Our target is a ribosomal protein eL8/eL30/eS12/Gadd45 domain-containing protein from a Clostridiales bacterium.

The target sequence: MLNEDKPYHLISLAYKGGNLVTGTELCRSAISKGKAKLVLLSGDCSDNTRKLFTDKCLHKGIPIRIFGTKSRLGRAVGKVDRAVAAVLDEGFSREILKLIDT

The starting nanobody, numbered sequentially along its chain: QVKLQESGGGLVQPGGSLRLSCASSVPISLFISMGWYRQAPGKQRELVAGISVLGTTRYADSVKGRFTISRDDAKNTVFLQMNSLTTEDTAVYYCNAALGAGPDGVYYWGQGTQVTVSS

Predicted starting complex, target first:
Amino acid sequence: MLNEDKPYHLISLAYKGGNLVTGTELCRSAISKGKAKLVLLSGDCSDNTRKLFTDKCLHKGIPIRIFGTKSRLGRAVGKVDRAVAAVLDEGFSREILKLIDT
Amino acid sequence: QVKLQESGGGLVQPGGSLRLSCASSVPISLFISMGWYRQAPGKQRELVAGISVLGTTRYADSVKGRFTISRDDAKNTVFLQMNSLTTEDTAVYYCNAALGAGPDGVYYWGQGTQVTVSS
């Protein structure tokens, strides 16, 4: 497995276990309710989506990372293109960050 | 709103030292990397030093061995220790913070602090 694929493997596991949500509305809700532990933003998302989530996460003190593509995130969660995901579990959050921040 | 505020610039003689600070209005642990860039009059802005959230550093060749970047997460501050300064180090120094790399990244910039190395 290529290093670039390792974060998406954990994203898939988090999604299957109910520890990750995707989509603009669910992620905004998870951030507002304090459930989001990490937000993942695809690099090819719209400028509006990028600004919305970066502003919201930095205001709330929630880690956010921009990497990869909408197509790859969508595949990880069994959907078409996905611009954003929110990880709801601290353990998954920490492990995914380790892989991205290498 | 993210604010990065540089301080510690000023006038110094060749061979002298300065320590720059960059204070962040948000925890610096939220950024994947932070760093210092500089721009001298009539020149392009260039990377001076960077530090990742994991503590990995990198330096421009022109400053290796003389400058040291560090971070203090408890103070939300990144530092640049500048030793053995020469007139070629004269520039405005800018703090930078990033949430990603490349053209798709989100970058924040400070207003800059002037460093002048002169006899």

Every structure and binding change here is a computer's prediction, with nothing observed experimentally.

We begin in the binder's CDR3 with G105→I and Y108→H. G105 only grazes target I66, while Y108 rests against target L58. Predicted affinity falls, and the model cannot place the variant reliably. Histidine may cover the leucine less well, or isoleucine may strain the loop. We keep the starting design.

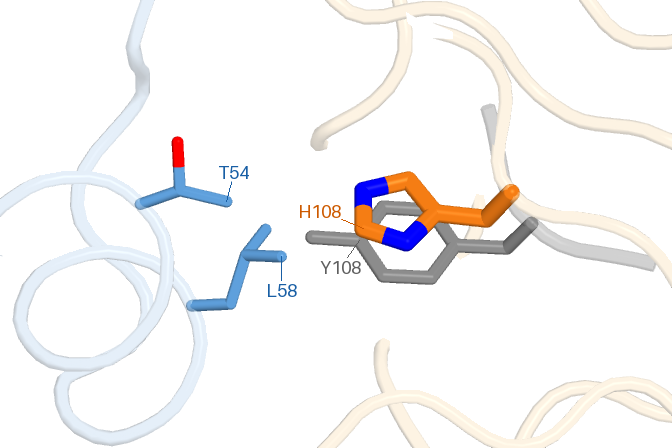
Y108→H near target T54 and L58, with the old side chain gray, the new one orange and target residues blue. In every panel, a dashed line is a polar contact in that particular model; the text follows the consensus of the predictions, so the two can differ.

Round two tries L99→R and G100→H in CDR3. L99 lies against target T54, L58 and I64 and forms a backbone hydrogen bond with I66, which G100 brushes. The variant is predicted to bind far worse, with no dependable binding arrangement. A charge in that largely nonpolar patch could be costly, as could bulk at position 100.

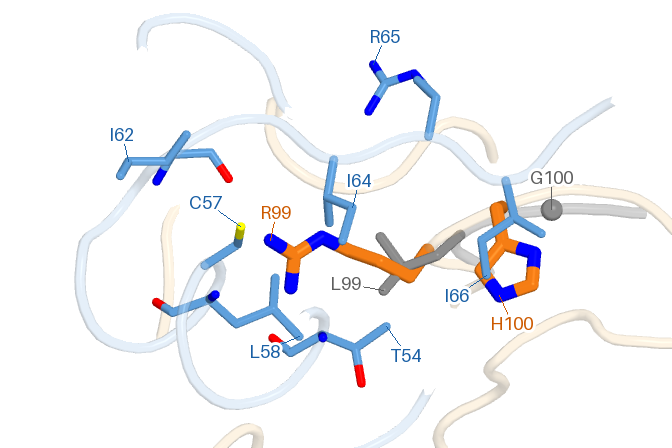
L99→R and G100→H laid onto the earlier design's pose, with target T54, L58, I64 and I66.

Next, L99→Y comes with L30→V. In CDR1, L30 touches target L58, G61 and P63, and its backbone hydrogen-bonds to R65. Predicted affinity falls sharply, and the placement is again uncertain. Valine may be too short or tyrosine too large; this round cannot separate them.

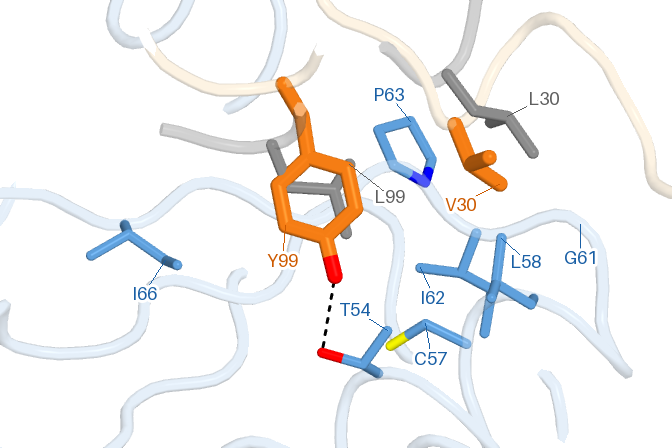
L99→Y and L30→V among target T54, L58, G61 and P63.

Round four pairs I32→T with G100→L. CDR1's I32 leans on target R65 and D101, while G100 skims I66. This pair comes out behind in the prediction. T32 loses D101. L100 reaches target R50, I64, R65 and I66, but the backbone hydrogen bonds from binder L30 and L99 disappear. The added bulk may push the binder off those anchors.

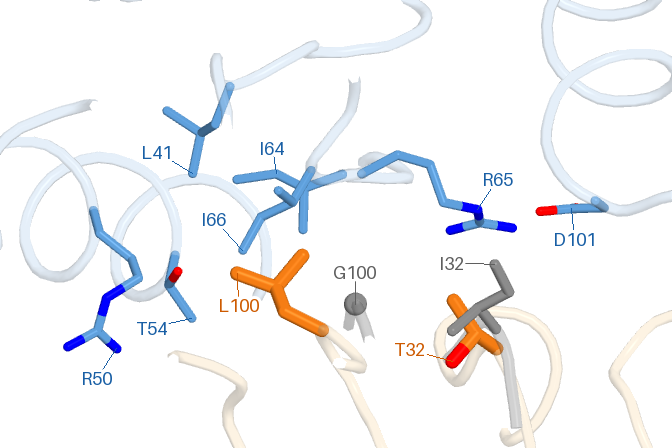
G100→L and I32→T with target R50, I64, R65, I66 and D101.

Now a single replacement in CDR2, L54→F, where the leucine contacts target D101. It is predicted to be very harmful in this design. The model settles on no trustworthy complex, so there are no contacts to explain why.

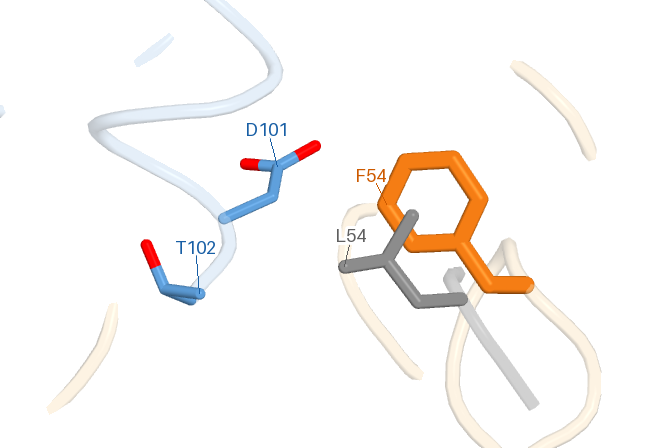
L54→F beside target D101 and T102.

Round six makes V53→T in CDR2 and D104→G in CDR3. V53 sits against target D101; D104 touches target G43 and hydrogen-bonds to R50 through its backbone. Predicted affinity rises, and this becomes the best design so far. T53 only brushes R65 and D101, while G104 gives up G43 but keeps the hydrogen bond. Glycine may let the loop relax, or threonine may suit its charged neighbors.

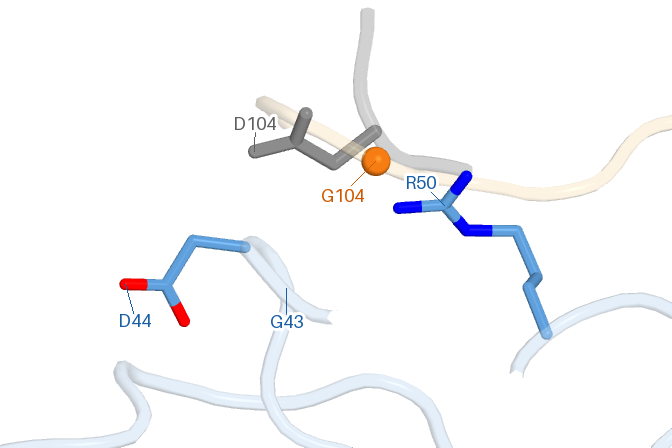
D104→G near target G43, D44 and R50.

On that design we try L99→T and G104→A, changing the leucine against target T54, L58 and I64 and the glycine bonded to R50. The pair is expected to hurt badly and yields no reliable placement. Threonine plausibly leaves the nonpolar patch underfilled, though alanine may share the blame.

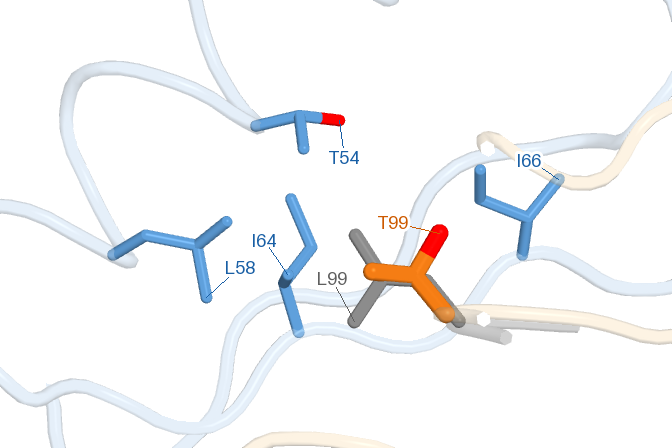
L99→T with target T54, L58, I64 and I66.

Round eight combines G104→D with V106→I, also in CDR3. G104 bonds to target R50, and V106 nestles against R50 and I66. The result is predicted to bind worse. D104 regains G43 and I106 adds target T54, but binder L54 loses target D101. Extra bulk in CDR3 may shift the whole binder.

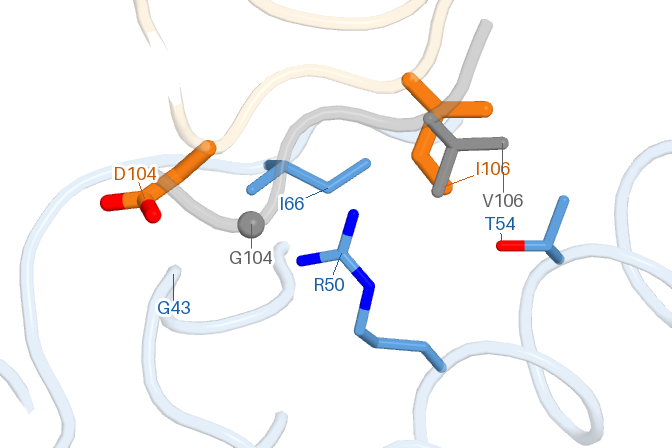
V106→I and G104→D beside target G43, R50, T54 and I66.

Then comes A101→V, at a CDR3 position with no lasting target contact. It is predicted to be helpful, and we carry it forward. V101 merely grazes target I66, but binder I32 now reaches target I100. The benefit may be indirect, through the shape of the loop.

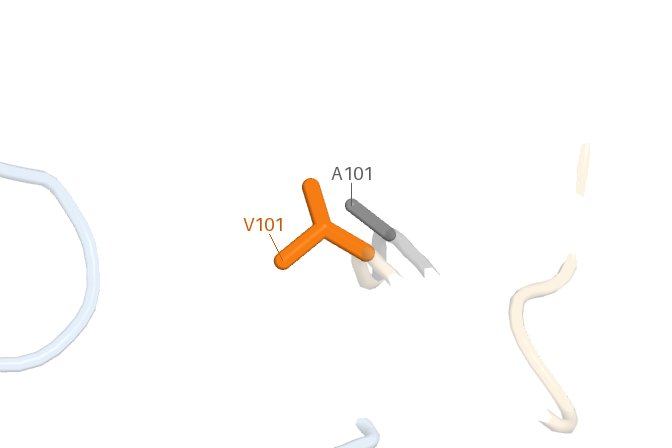
A101→V, with no target residue close enough to be drawn.

Round ten brings L54→F together with T56→I in CDR2. L54 touches target D101, and T56 has no steady partner. This variant comes out ahead in the prediction and becomes the best design so far. F54 spreads across target L97, K98 and D101, and I56 meets T102. Binder F31 gains a backbone hydrogen bond to R65 and T53 settles against D101, although L99 loses target T54.

The larger nonpolar side chains probably cover the end of the target's last helix better. Remember that L54→F fared poorly in round five: its effect seems to depend on I56, the intervening replacements, or both.

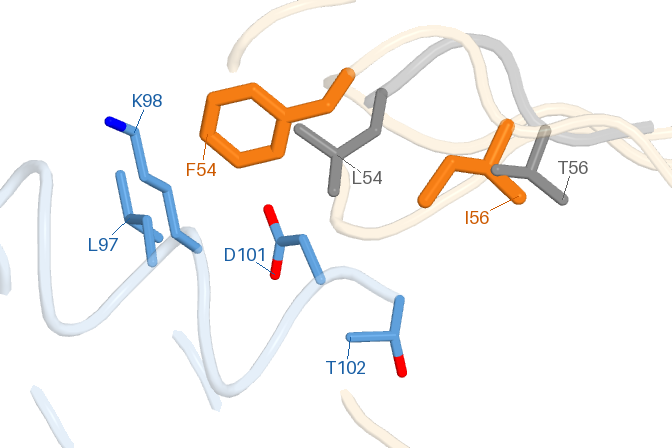
L54→F and T56→I with target L97, K98, D101 and T102.

Next we take G100→H alone, at the glycine that skims target I66. Predicted affinity falls steeply. The histidine hydrogen-bonds to target T54 and contacts I64, R65 and I66, yet binder F31 loses its bond to R65, I32 loses I100, and T53 loses its packing against D101. As in round four, a side chain here seems to dislodge contacts elsewhere.

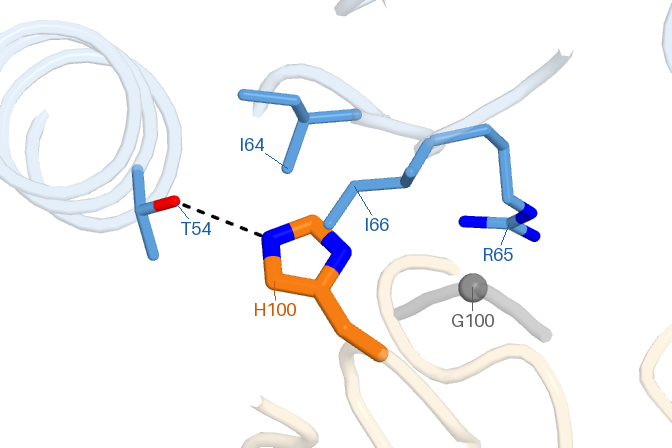
G100→H among target T54, I64, R65 and I66.

Round twelve is V101→F, where the valine lightly touches target I66. The replacement is predicted to be harmless, with no real gain. The ring makes the same glancing contact, suggesting it has little to grip. We stay with valine.

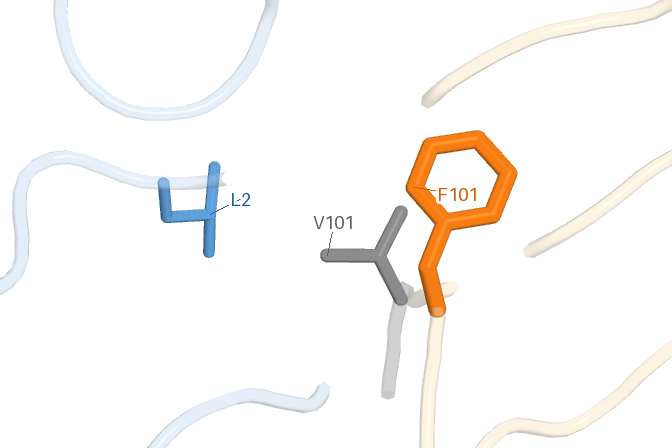
V101→F near target L2.

Now F31→H joins G100→Y. CDR1's F31 bonds to target R65 through its backbone, and G100 lies just beside I66. The variant is predicted to bind much worse, and its position on the target is unresolved. Crowding at position 100 would fit the earlier rounds, though H31 may contribute.

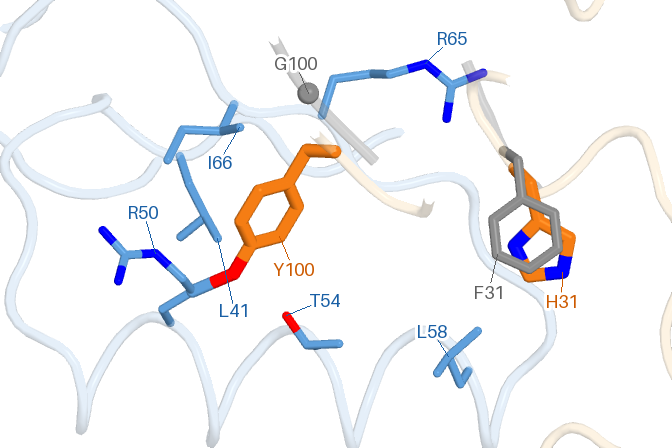
G100→Y and F31→H with target R50, T54, L58, R65 and I66.

Round fourteen makes L30→A and I32→S. L30 now covers target L58, G61, I62 and P63; I32 contacts R65, I100 and D101. The prediction puts this pair far behind. A30 loses I62 and P63, and S32 retains only R65. CDR1 picks up contacts, including a backbone hydrogen bond from A30 to target I64, but binder T53 loses its hydrogen bond and packing with D101, and I56 loses T102. Smaller side chains may let CDR1 slide inward at CDR2's expense.

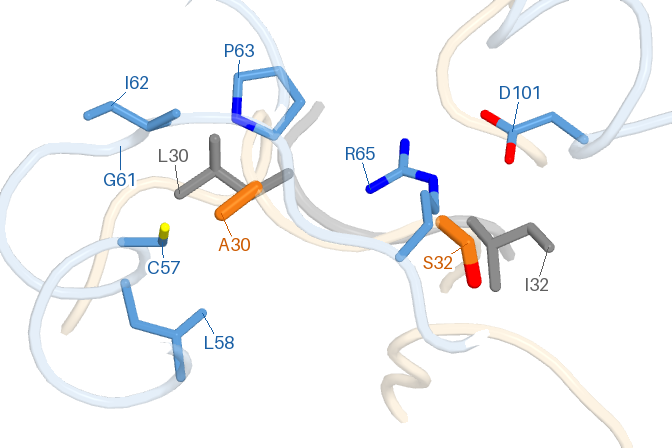
L30→A and I32→S with target L58, G61, I62, P63, R65 and D101.

We turn to F54→I and I56→T. F54 spans target L97, K98 and D101, and I56 rests on T102. These are expected to hurt. I54 reaches only T102, which T56 hardly meets, and the bonds from binder F31 to R65 and T53 to D101 vanish. The ring and the isoleucine probably help seat both loops.

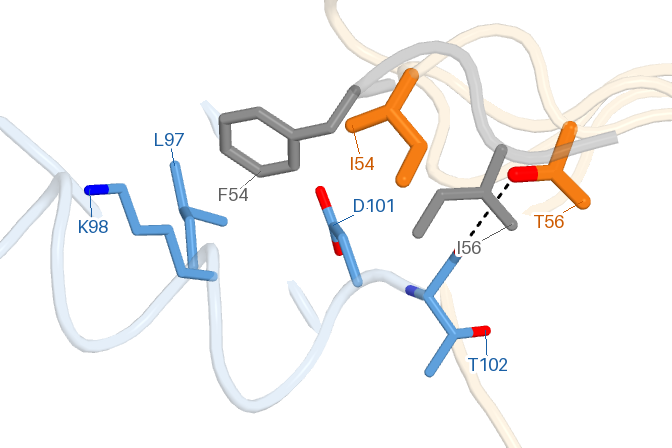
F54→I and I56→T beside target L97, K98, D101 and T102.

Round sixteen tries L99→D and G104→E. L99 lies against target L58 and I64, and G104 holds its backbone bond to R50. Predicted affinity falls a long way, with no convincing complex. Burying a carboxylate against nonpolar residues is a likely cost, but glutamate's share is unknown.

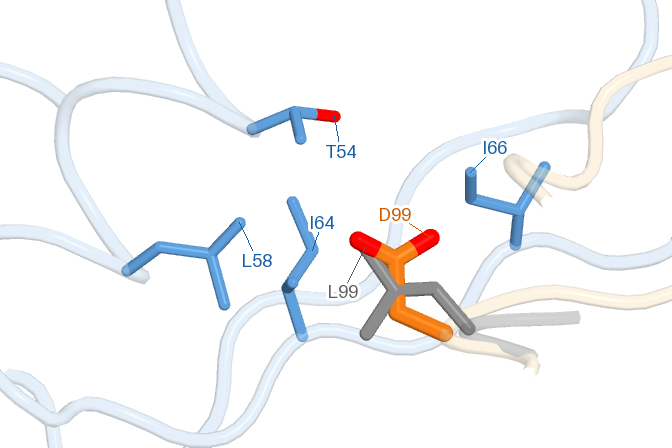
L99→D laid onto the earlier design's pose, with target T54, L58, I64 and I66.

The best design overall is the one from round ten, carrying V53→T, L54→F, T56→I, A101→V and D104→G. It is predicted to bind far better than the start, with a confidently modelled interface.

Its sequence: QVKLQESGGGLVQPGGSLRLSCASSVPISLFISMGWYRQAPGKQRELVAGISTFGITRYADSVKGRFTISRDDAKNTVFLQMNSLTTEDTAVYYCNAALGVGPGGVYYWGQGTQVTVSS

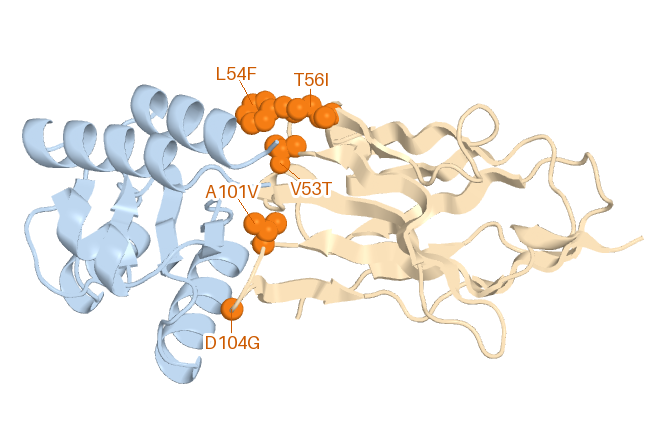
The whole final complex, target pale blue and binder pale orange, with side chains that differ from the start as orange spheres.

So what does this target want? The predictions favor medium-sized nonpolar side chains over its surface from L58 to I66: leucines at binder positions 30 and 99, isoleucine at 32 and valine at 106. Backbone hydrogen bonds anchor them, from binder L30 and F31 to target R65, L99 to I66, and G104 to R50. Around the target's C-terminus, they favor binder F54 together with I56, and T53 hydrogen-bonding to D101. Binder position 101 does well with valine or phenylalanine despite little direct contact.

The predictions argue against bulk at binder position 100, against shrinking 30 and 32 together, and against charged, polar or aromatic replacements for L99, though those were tested only in pairs. Above all, they disfavor new contacts that come at the cost of the backbone anchors or CDR2's hold on the target.